Client: The target is archease from a Chloroflexota bacterium: MNDTLAGFEELSHTADLEIKVWGDDLASLFLAAADGLFHLSGIEDYEEGFSAVKETISLDAMDYEGLLILFLEELLYRLTEDYMLFSIEKLSISTAFSLKAKLRGTQIKSYQRDIKAVTYHRLNIRETDHGYEVNIVFDI

The starting binder is a nanobody: DVQLQASGGGSVQAGGSLRLSCVASQNISSFRTVGWYRQVPGSQRERVALIVGTDGGYAGSVEGRFTISRDNAKNSIYLQMNNLKPEDSAVYYCRATYGRAYWGQGTQVTVSS

Computed backbone of the complex, before any changes:
Amino acid sequence: MNDTLAGFEELSHTADLEIKVWGDDLASLFLAAADGLFHLSGIEDYEEGFSAVKETISLDAMDYEGLLILFLEELLYRLTEDYMLFSIEKLSISTAFSLKAKLRGTQIKSYQRDIKAVTYHRLNIRETDHGYEVNIVFDI
Amino acid sequence: DVQLQASGGGSVQAGGSLRLSCVASQNISSFRTVGWYRQVPGSQRERVALIVGTDGGYAGSVEGRFTISRDNAKNSIYLQMNNLKPEDSAVYYCRATYGRAYWGQGTQVTVSS
Repeated sequence: MNDTLAGFEELSHTADLEIKVWGDDLASLFLAAADGLFHLSGIEDYEEGFSAVKETISLDAMDYEGLLILFLEELLYRLTEDYMLFSIEKLSISTAFSLKAKLRGTQIKSYQRDIKAVTYHRLNIRETDHGYEVNIVFDI
Repeated sequence: DVQLQASGGGSVQAGGSLRLSCVASQNISSFRTVGWYRQVPGSQRERVALIVGTDGGYAGSVEGRFTISRDNAKNSIYLQMNNLKPEDSAVYYCRATYGRAYWGQGTQVTVSS
């Protein structure tokens, strides 16, 4: 049993990138998933001397799995299209499958791995005795 | 498909000013990110100024001298460049994102000492 309140673990190198993510509540699960995405991307260098930017996002979905996909895709889009790593300053998730996040974006110079998409493959957020877990498969 | 047309470059003496313009082929009010980048031959393209949603940022080398703005009614993005320095010489590219990134063709800025 993992003693950390939230985290991620890379599971496989064979065909797709997959991580197991856990958190003691849904917000911490989503934060750990974001950390896992950035880890898999392999951020190499940051662009120093550019001012950080802030952005607030609001997302709505039909369930928490869909909400997670939308959330991760917003972060992935900004990384791949704008070369900006948006860390999460504040995150709230409602029982109506809505998310609000305050993001802080910093410029990066490069990343090692081009993740093309977050997939629905076997995506299932499950409740555990210590919170929530999910396995996430990424398309590369 | 969105097309961006950059203009306003030219030659100027150090300390001078230029204003770059970038006109989009369609309404830009829904574009999340608009910005200006520059590139010197043999170097990577660098980010100069951005508007992201309602917030904006600048490279430290241009902060206080350059101002990015947008005019949605004219489908235009601007870069006002004041107190220009020789190291500002580059090809300047506008960029906008709406689902994907779109780039202008670039406009040359040359600053003589």

Where do they meet?

Consultant: At a largely acidic site on the target, taking in the loop around F50, the V53 to E55 strand, the helix carrying E81 and D82, and nearby M84, F86 and Q107. The binder's CDR2 runs along target F50 to K54, while CDR1 and CDR3 approach target D82. Numbering is sequential along each chain, not an antibody scheme. All structures and outcomes here are computed predictions, not assay results.

Client: Do R32Q, Y58M and T97V make a gain-of-affinity mutant?

Consultant: No, predicted affinity falls. The mutant has no reliable placement, so its contacts are unknown. R32Q removes the charge behind a salt bridge to target E55, a possible cost, though the three mutations cannot be separated.

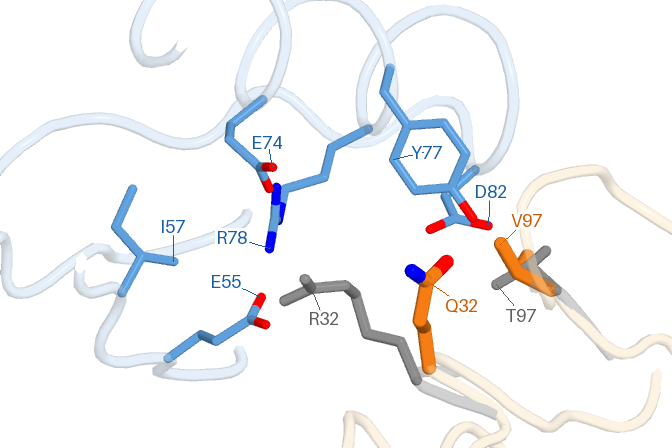
R32Q and T97V overlaid on the earlier pose near target E55, R78 and D82, with old side chains gray, new ones orange and target residues blue. Here and below, any dashes link polar atoms that lie close in one sampled model; the description keeps to bonds found in a majority of the models.

Client: Do T33Q and T97R compromise binding relative to the starting design?

Consultant: Yes, modelled binding is weaker. Binder T33 hydrogen bonds to target D82, and binder T97 grazes it. The longer replacements may crowd that spot, but their positions are uncertain.

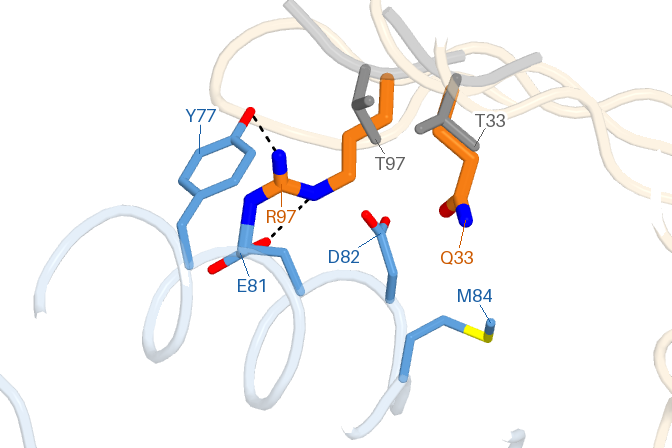
T97R and T33Q near target Y77, E81, D82 and M84.

Client: Should V52Y with Y98R be avoided?

Consultant: No, the pair greatly boosts predicted binding and becomes the running best. Binder V52 rested against target V53 alone. The tyrosine also reaches target E55, D82, M84 and F86 and hydrogen bonds to E55 and R78, so a ring with a polar tip seems to suit this greasy patch rimmed with charges. The binder shifts, and its framework Y37 and Q44 gain hydrogen bonds to target Q107 and K109. Binder position 98 makes little contact before or after, which suggests, without proving, that V52Y matters more.

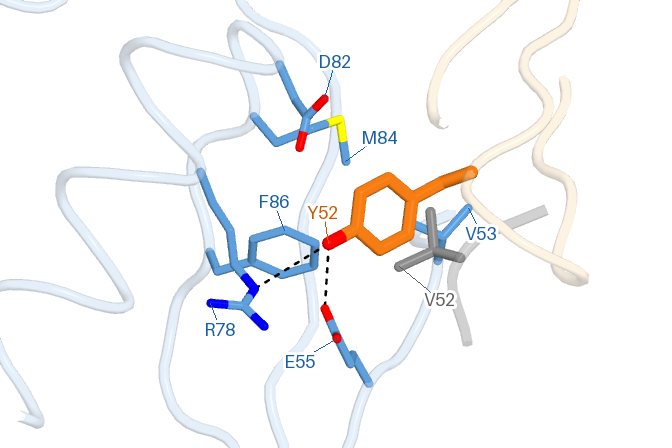
V52Y among target V53, E55, R78, D82, M84 and F86.

Client: What consequence do Y58W, R98W and G99H have for binding?

Consultant: It is predicted to become far weaker, with no dependable pose. Binder Y58 and G99 make backbone hydrogen bonds to target S51 and E81, respectively, and bulkier residues may disturb those close approaches.

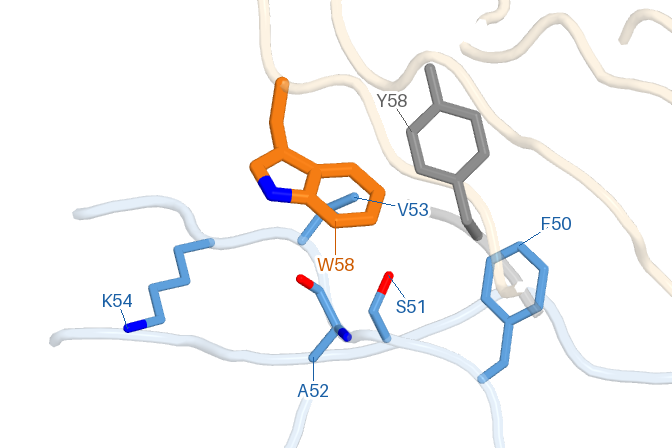
Y58W overlaid on the earlier pose beside target F50, S51 and V53.

Client: What verdict would you give T33V, D55S and A101P?

Consultant: Favourable; computed binding goes up, making this the running best. Binder V33 gives up a hydrogen bond to target D82 but stays against it. Binder S55 keeps the bond to the target's K54 backbone while shedding a negative charge, which may help near an acidic surface. Binder P101 meets target Y83, where alanine had no lasting contact. Binder R95 also gains hydrogen bonds to target Y46 and the I108 backbone. Any of the three mutations could be responsible.

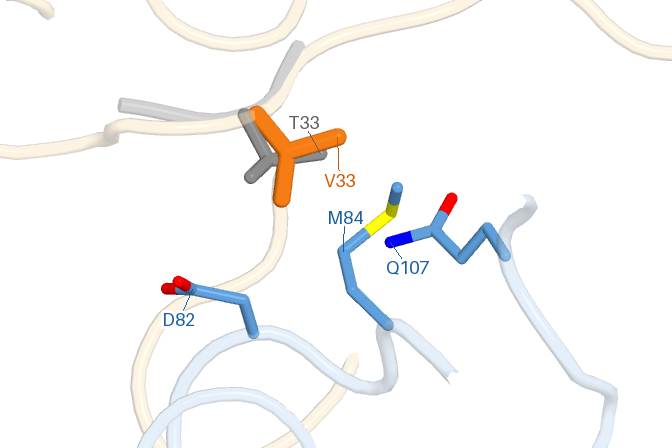
T33V beside target D82, M84 and Q107.

Client: Do Y52P, S55D and G99Q bring a gain in affinity?

Consultant: No, expected affinity drops sharply. In a shifted pose, binder P52 lacks the tyrosine's contacts with target D82 and M84. Binder Q99 leans on target Y77 instead of pairing with the E81 backbone, and binder R32 loses a salt bridge to target D82. Binder D55 retains the bond to target K54 but brings back the negative charge.

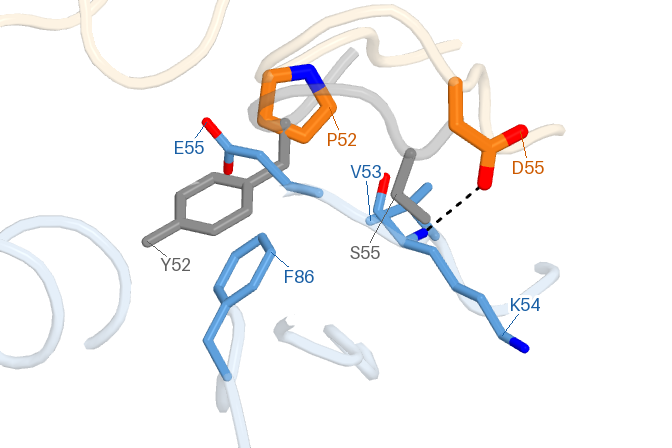
Y52P and S55D near target V53, K54, E55 and F86, with the old binder overlaid on the new pose.

Client: Do Y58D and G99K compromise binding relative to the running best?

Consultant: Yes, severely, according to the prediction, which leaves the pose unresolved. Both positions pair with target backbone. Aspartate may be repelled by the acidic site, and lysine may not tolerate a conformation that glycine allows.

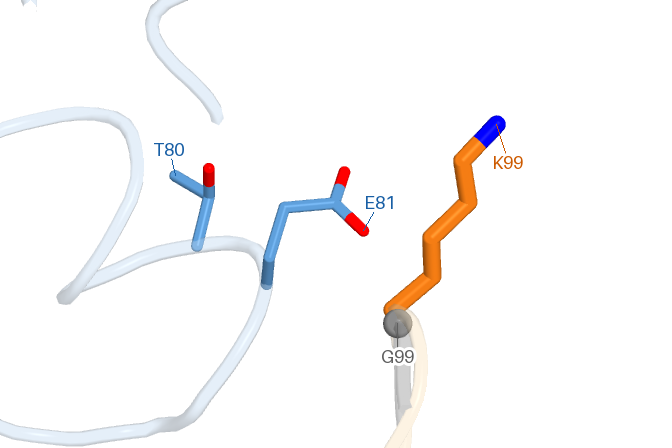
G99K near target T80 and E81.

Client: Should I steer clear of G57V with R98D?

Consultant: Yes, predicted binding drops steeply. Both original residues only brush the target and the mutant cannot be placed reliably, so contacts do not explain this. Lost glycine flexibility or an acid near target E81 might contribute.

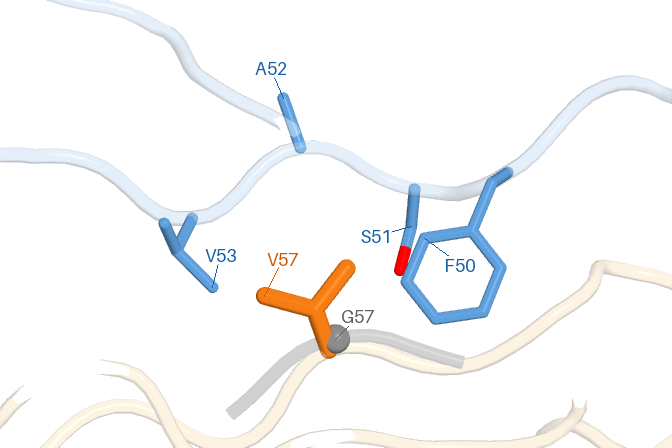
G57V overlaid on the earlier pose beside target F50, S51, A52 and V53.

Client: What do V33T and Y58H do to binding?

Consultant: Modelled binding becomes much weaker. Binder T33 hydrogen bonds to the target's D82 backbone and touches M84 and Q107. However, binder H58 loses the bonds to target S51, and binder S55 and A59 come away from target V53 and F50. That looks like CDR2 loosening, though either mutation could contribute.

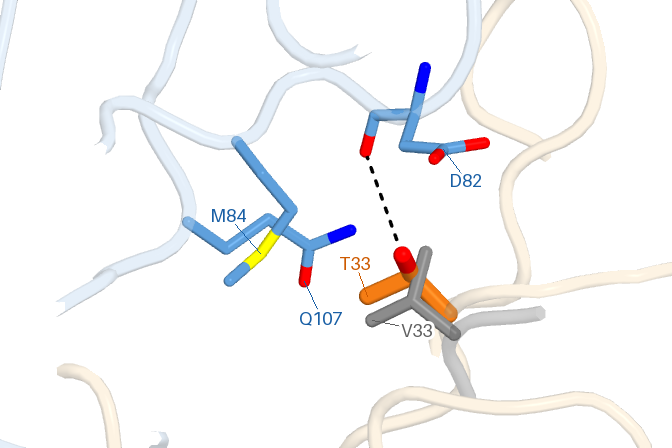
V33T beside target D82, M84 and Q107.

Client: What is your verdict on G57T, Y58H and R98K?

Consultant: Unfavourable; computed binding goes far down, and no clear pose emerges. R98K keeps its charge at a marginal contact, so I suspect the two CDR2 mutations, at and beside the backbone pairing with target S51.

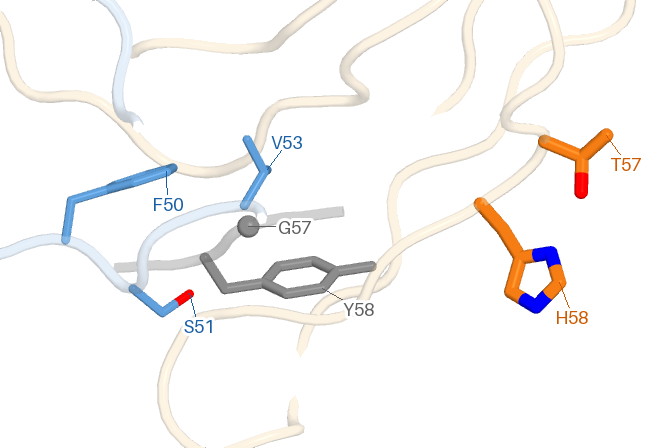
Y58H and G57T overlaid on the earlier pose near target F50, S51 and V53.

Client: Is the mutant with Y52P, A59W and R95G a gain in affinity?

Consultant: No, predicted affinity is greatly reduced. Its contacts are uncertain, but it lacks both the ring lying on target M84 and F86 and the arginine bonding to target Y46 and I108. Tryptophan may also be too large beside target F50.

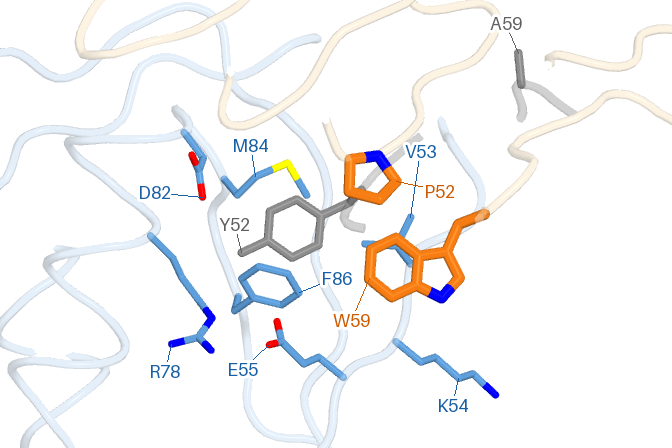
Y52P and A59W overlaid on the earlier pose, with target V53, D82, M84 and F86.

Client: Would S55R, Y58G and R95W compromise binding?

Consultant: Yes, a large loss is predicted, without a trustworthy pose. Tryptophan probably cannot reproduce binder R95's hydrogen bonds. In CDR2, a long arginine and a flexible glycine could unsettle the bonds to target K54 and S51.

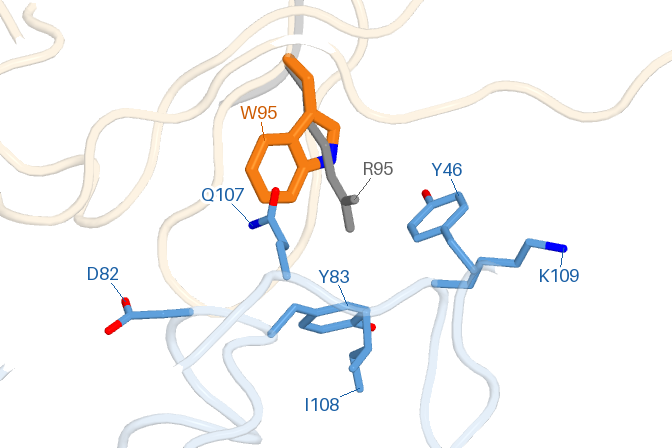
R95W overlaid on the earlier pose among target Y46, Q107 and I108.

Client: Should V33Q with Y52A be avoided?

Consultant: Yes, expected binding falls a long way. The new arrangement is unclear, but alanine is too short to span target V53, M84 and F86 as tyrosine does, and glutamine may fit poorly against target D82.

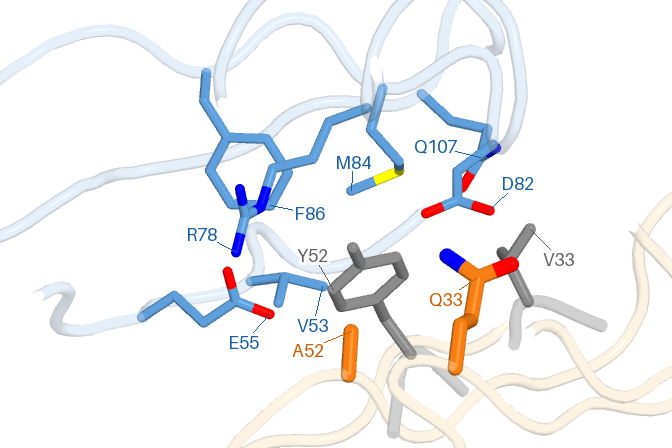
Y52A and V33Q near target V53, D82, M84 and F86.

Client: What consequence follows from L50I, Y52L and G99D?

Consultant: Binding is predicted to be far weaker, and the binder's position is in doubt. Leucine at binder position 52 stays hydrophobic but lacks the ring and hydroxyl. L50I changes the shape offered to target F50, and G99D puts an acid by target E81. Each could hurt.

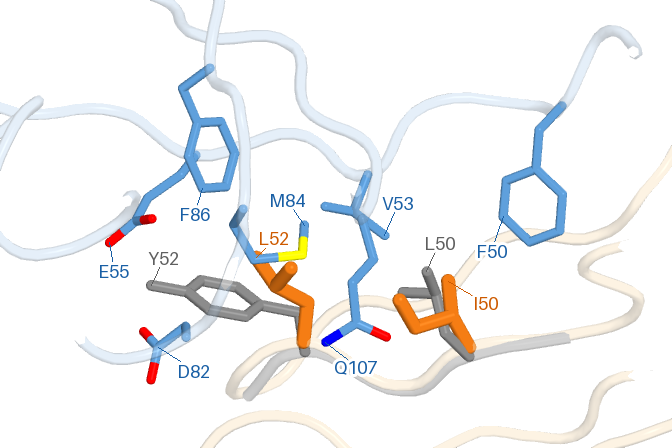
Y52L and L50I overlaid on the earlier pose near target F50, V53, M84 and F86.

Client: How would you judge L50A, Y58K and R100K?

Consultant: Unfavourably; modelled binding goes down heavily, with no settled pose. L50A trims a side chain resting on target F50, and Y58K alters the residue paired with target S51. Binder R100 only skims target Y83, making its conservative swap a less likely cause.

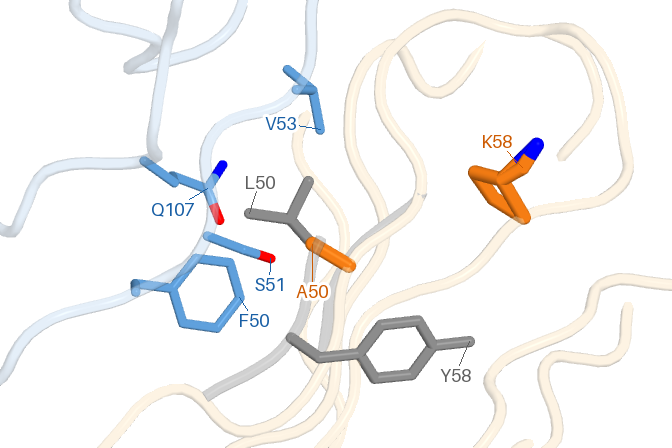
Y58K and L50A overlaid on the earlier pose near target F50, S51 and Q107.

Client: Are G56Y and A59Q a gain-of-affinity pair?

Consultant: Yes, predicted affinity improves, and this becomes the running best. Binder Q59 keeps alanine's contact with target F50 and extends to E48, while binder L50 gains contact with target Q107. Binder Y56 only grazes target S51, A52 and V53. Glutamine's longer reach is a plausible explanation, though neither mutation appears alone.

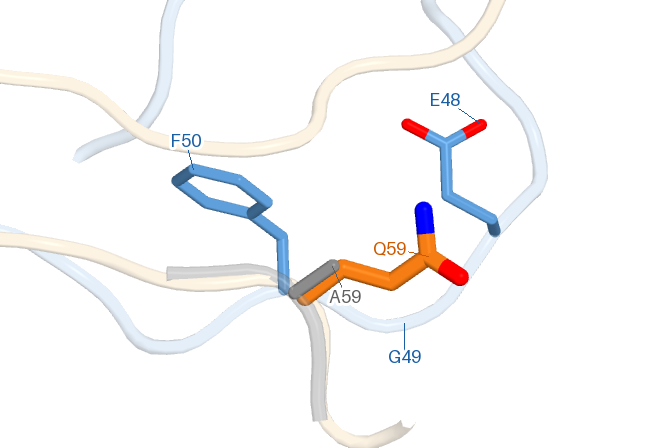
A59Q beside target E48, G49 and F50.

Client: Do V33T, Y56A and Q59A compromise binding relative to the running best?

Consultant: Yes, computed binding declines. Binder T33 regains a hydrogen bond to target D82, and binder position 56 remains peripheral. But binder A59 no longer reaches target E48, and the binder's E46 and R47 lose contacts with it too, including R47's salt bridge. This suggests that engaging target E48 is valuable.

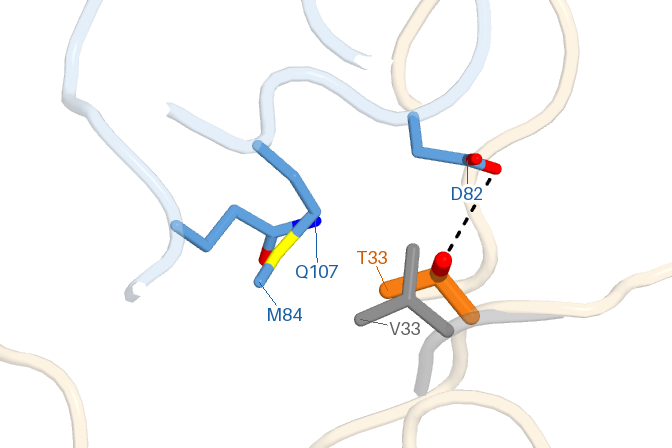
V33T with target D82, M84 and Q107.

Client: Which design is best overall?

Consultant: The one carrying T33V, V52Y, D55S, G56Y, A59Q, Y98R and A101P. It is predicted to bind far better than the start, with a confidently modelled interface. Its sequence is: DVQLQASGGGSVQAGGSLRLSCVASQNISSFRVVGWYRQVPGSQRERVALIYGTSYGYQGSVEGRFTISRDNAKNSIYLQMNNLKPEDSAVYYCRATRGRPYWGQGTQVTVSS

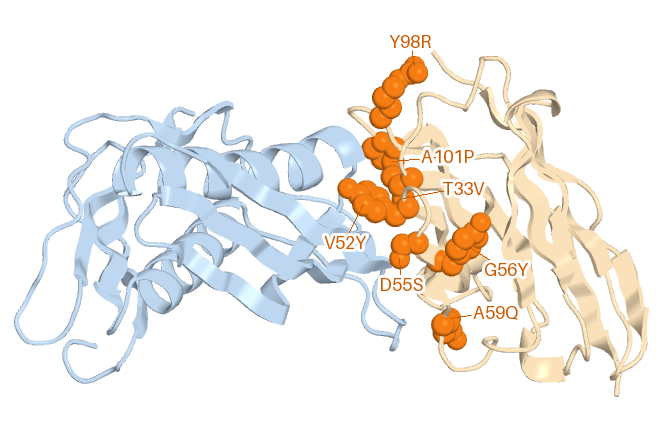
The whole final complex, with the target pale blue, the binder pale orange and side chains that differ from the start as orange spheres.

Client: What does this target want from a binder?

Consultant: The predictions favor tyrosine at binder position 52, covering target V53, M84 and F86 while hydrogen bonding to the charged rim. Around target E48 and F50, they favor the binder's positive R47, hydrophobic L50 and long, polar Q59. Binder R32 supplies a salt bridge to target D82, and binder Y37 and R95 engage target Y46 and Q107. Compact side chains appear to suit the binder's V33, S55 and P101.

They also favor keeping binder Y58 and G99, which pair with target backbone. Every mutant replacing either fares worse, although backbone bonds alone do not explain a preference for tyrosine. Mutants that replace binder Y52, G57, L50 or R95, or add acids facing this site, also lose predicted binding, so those changes look best avoided. Since the mutations always come in groups, each single-position preference remains an inference.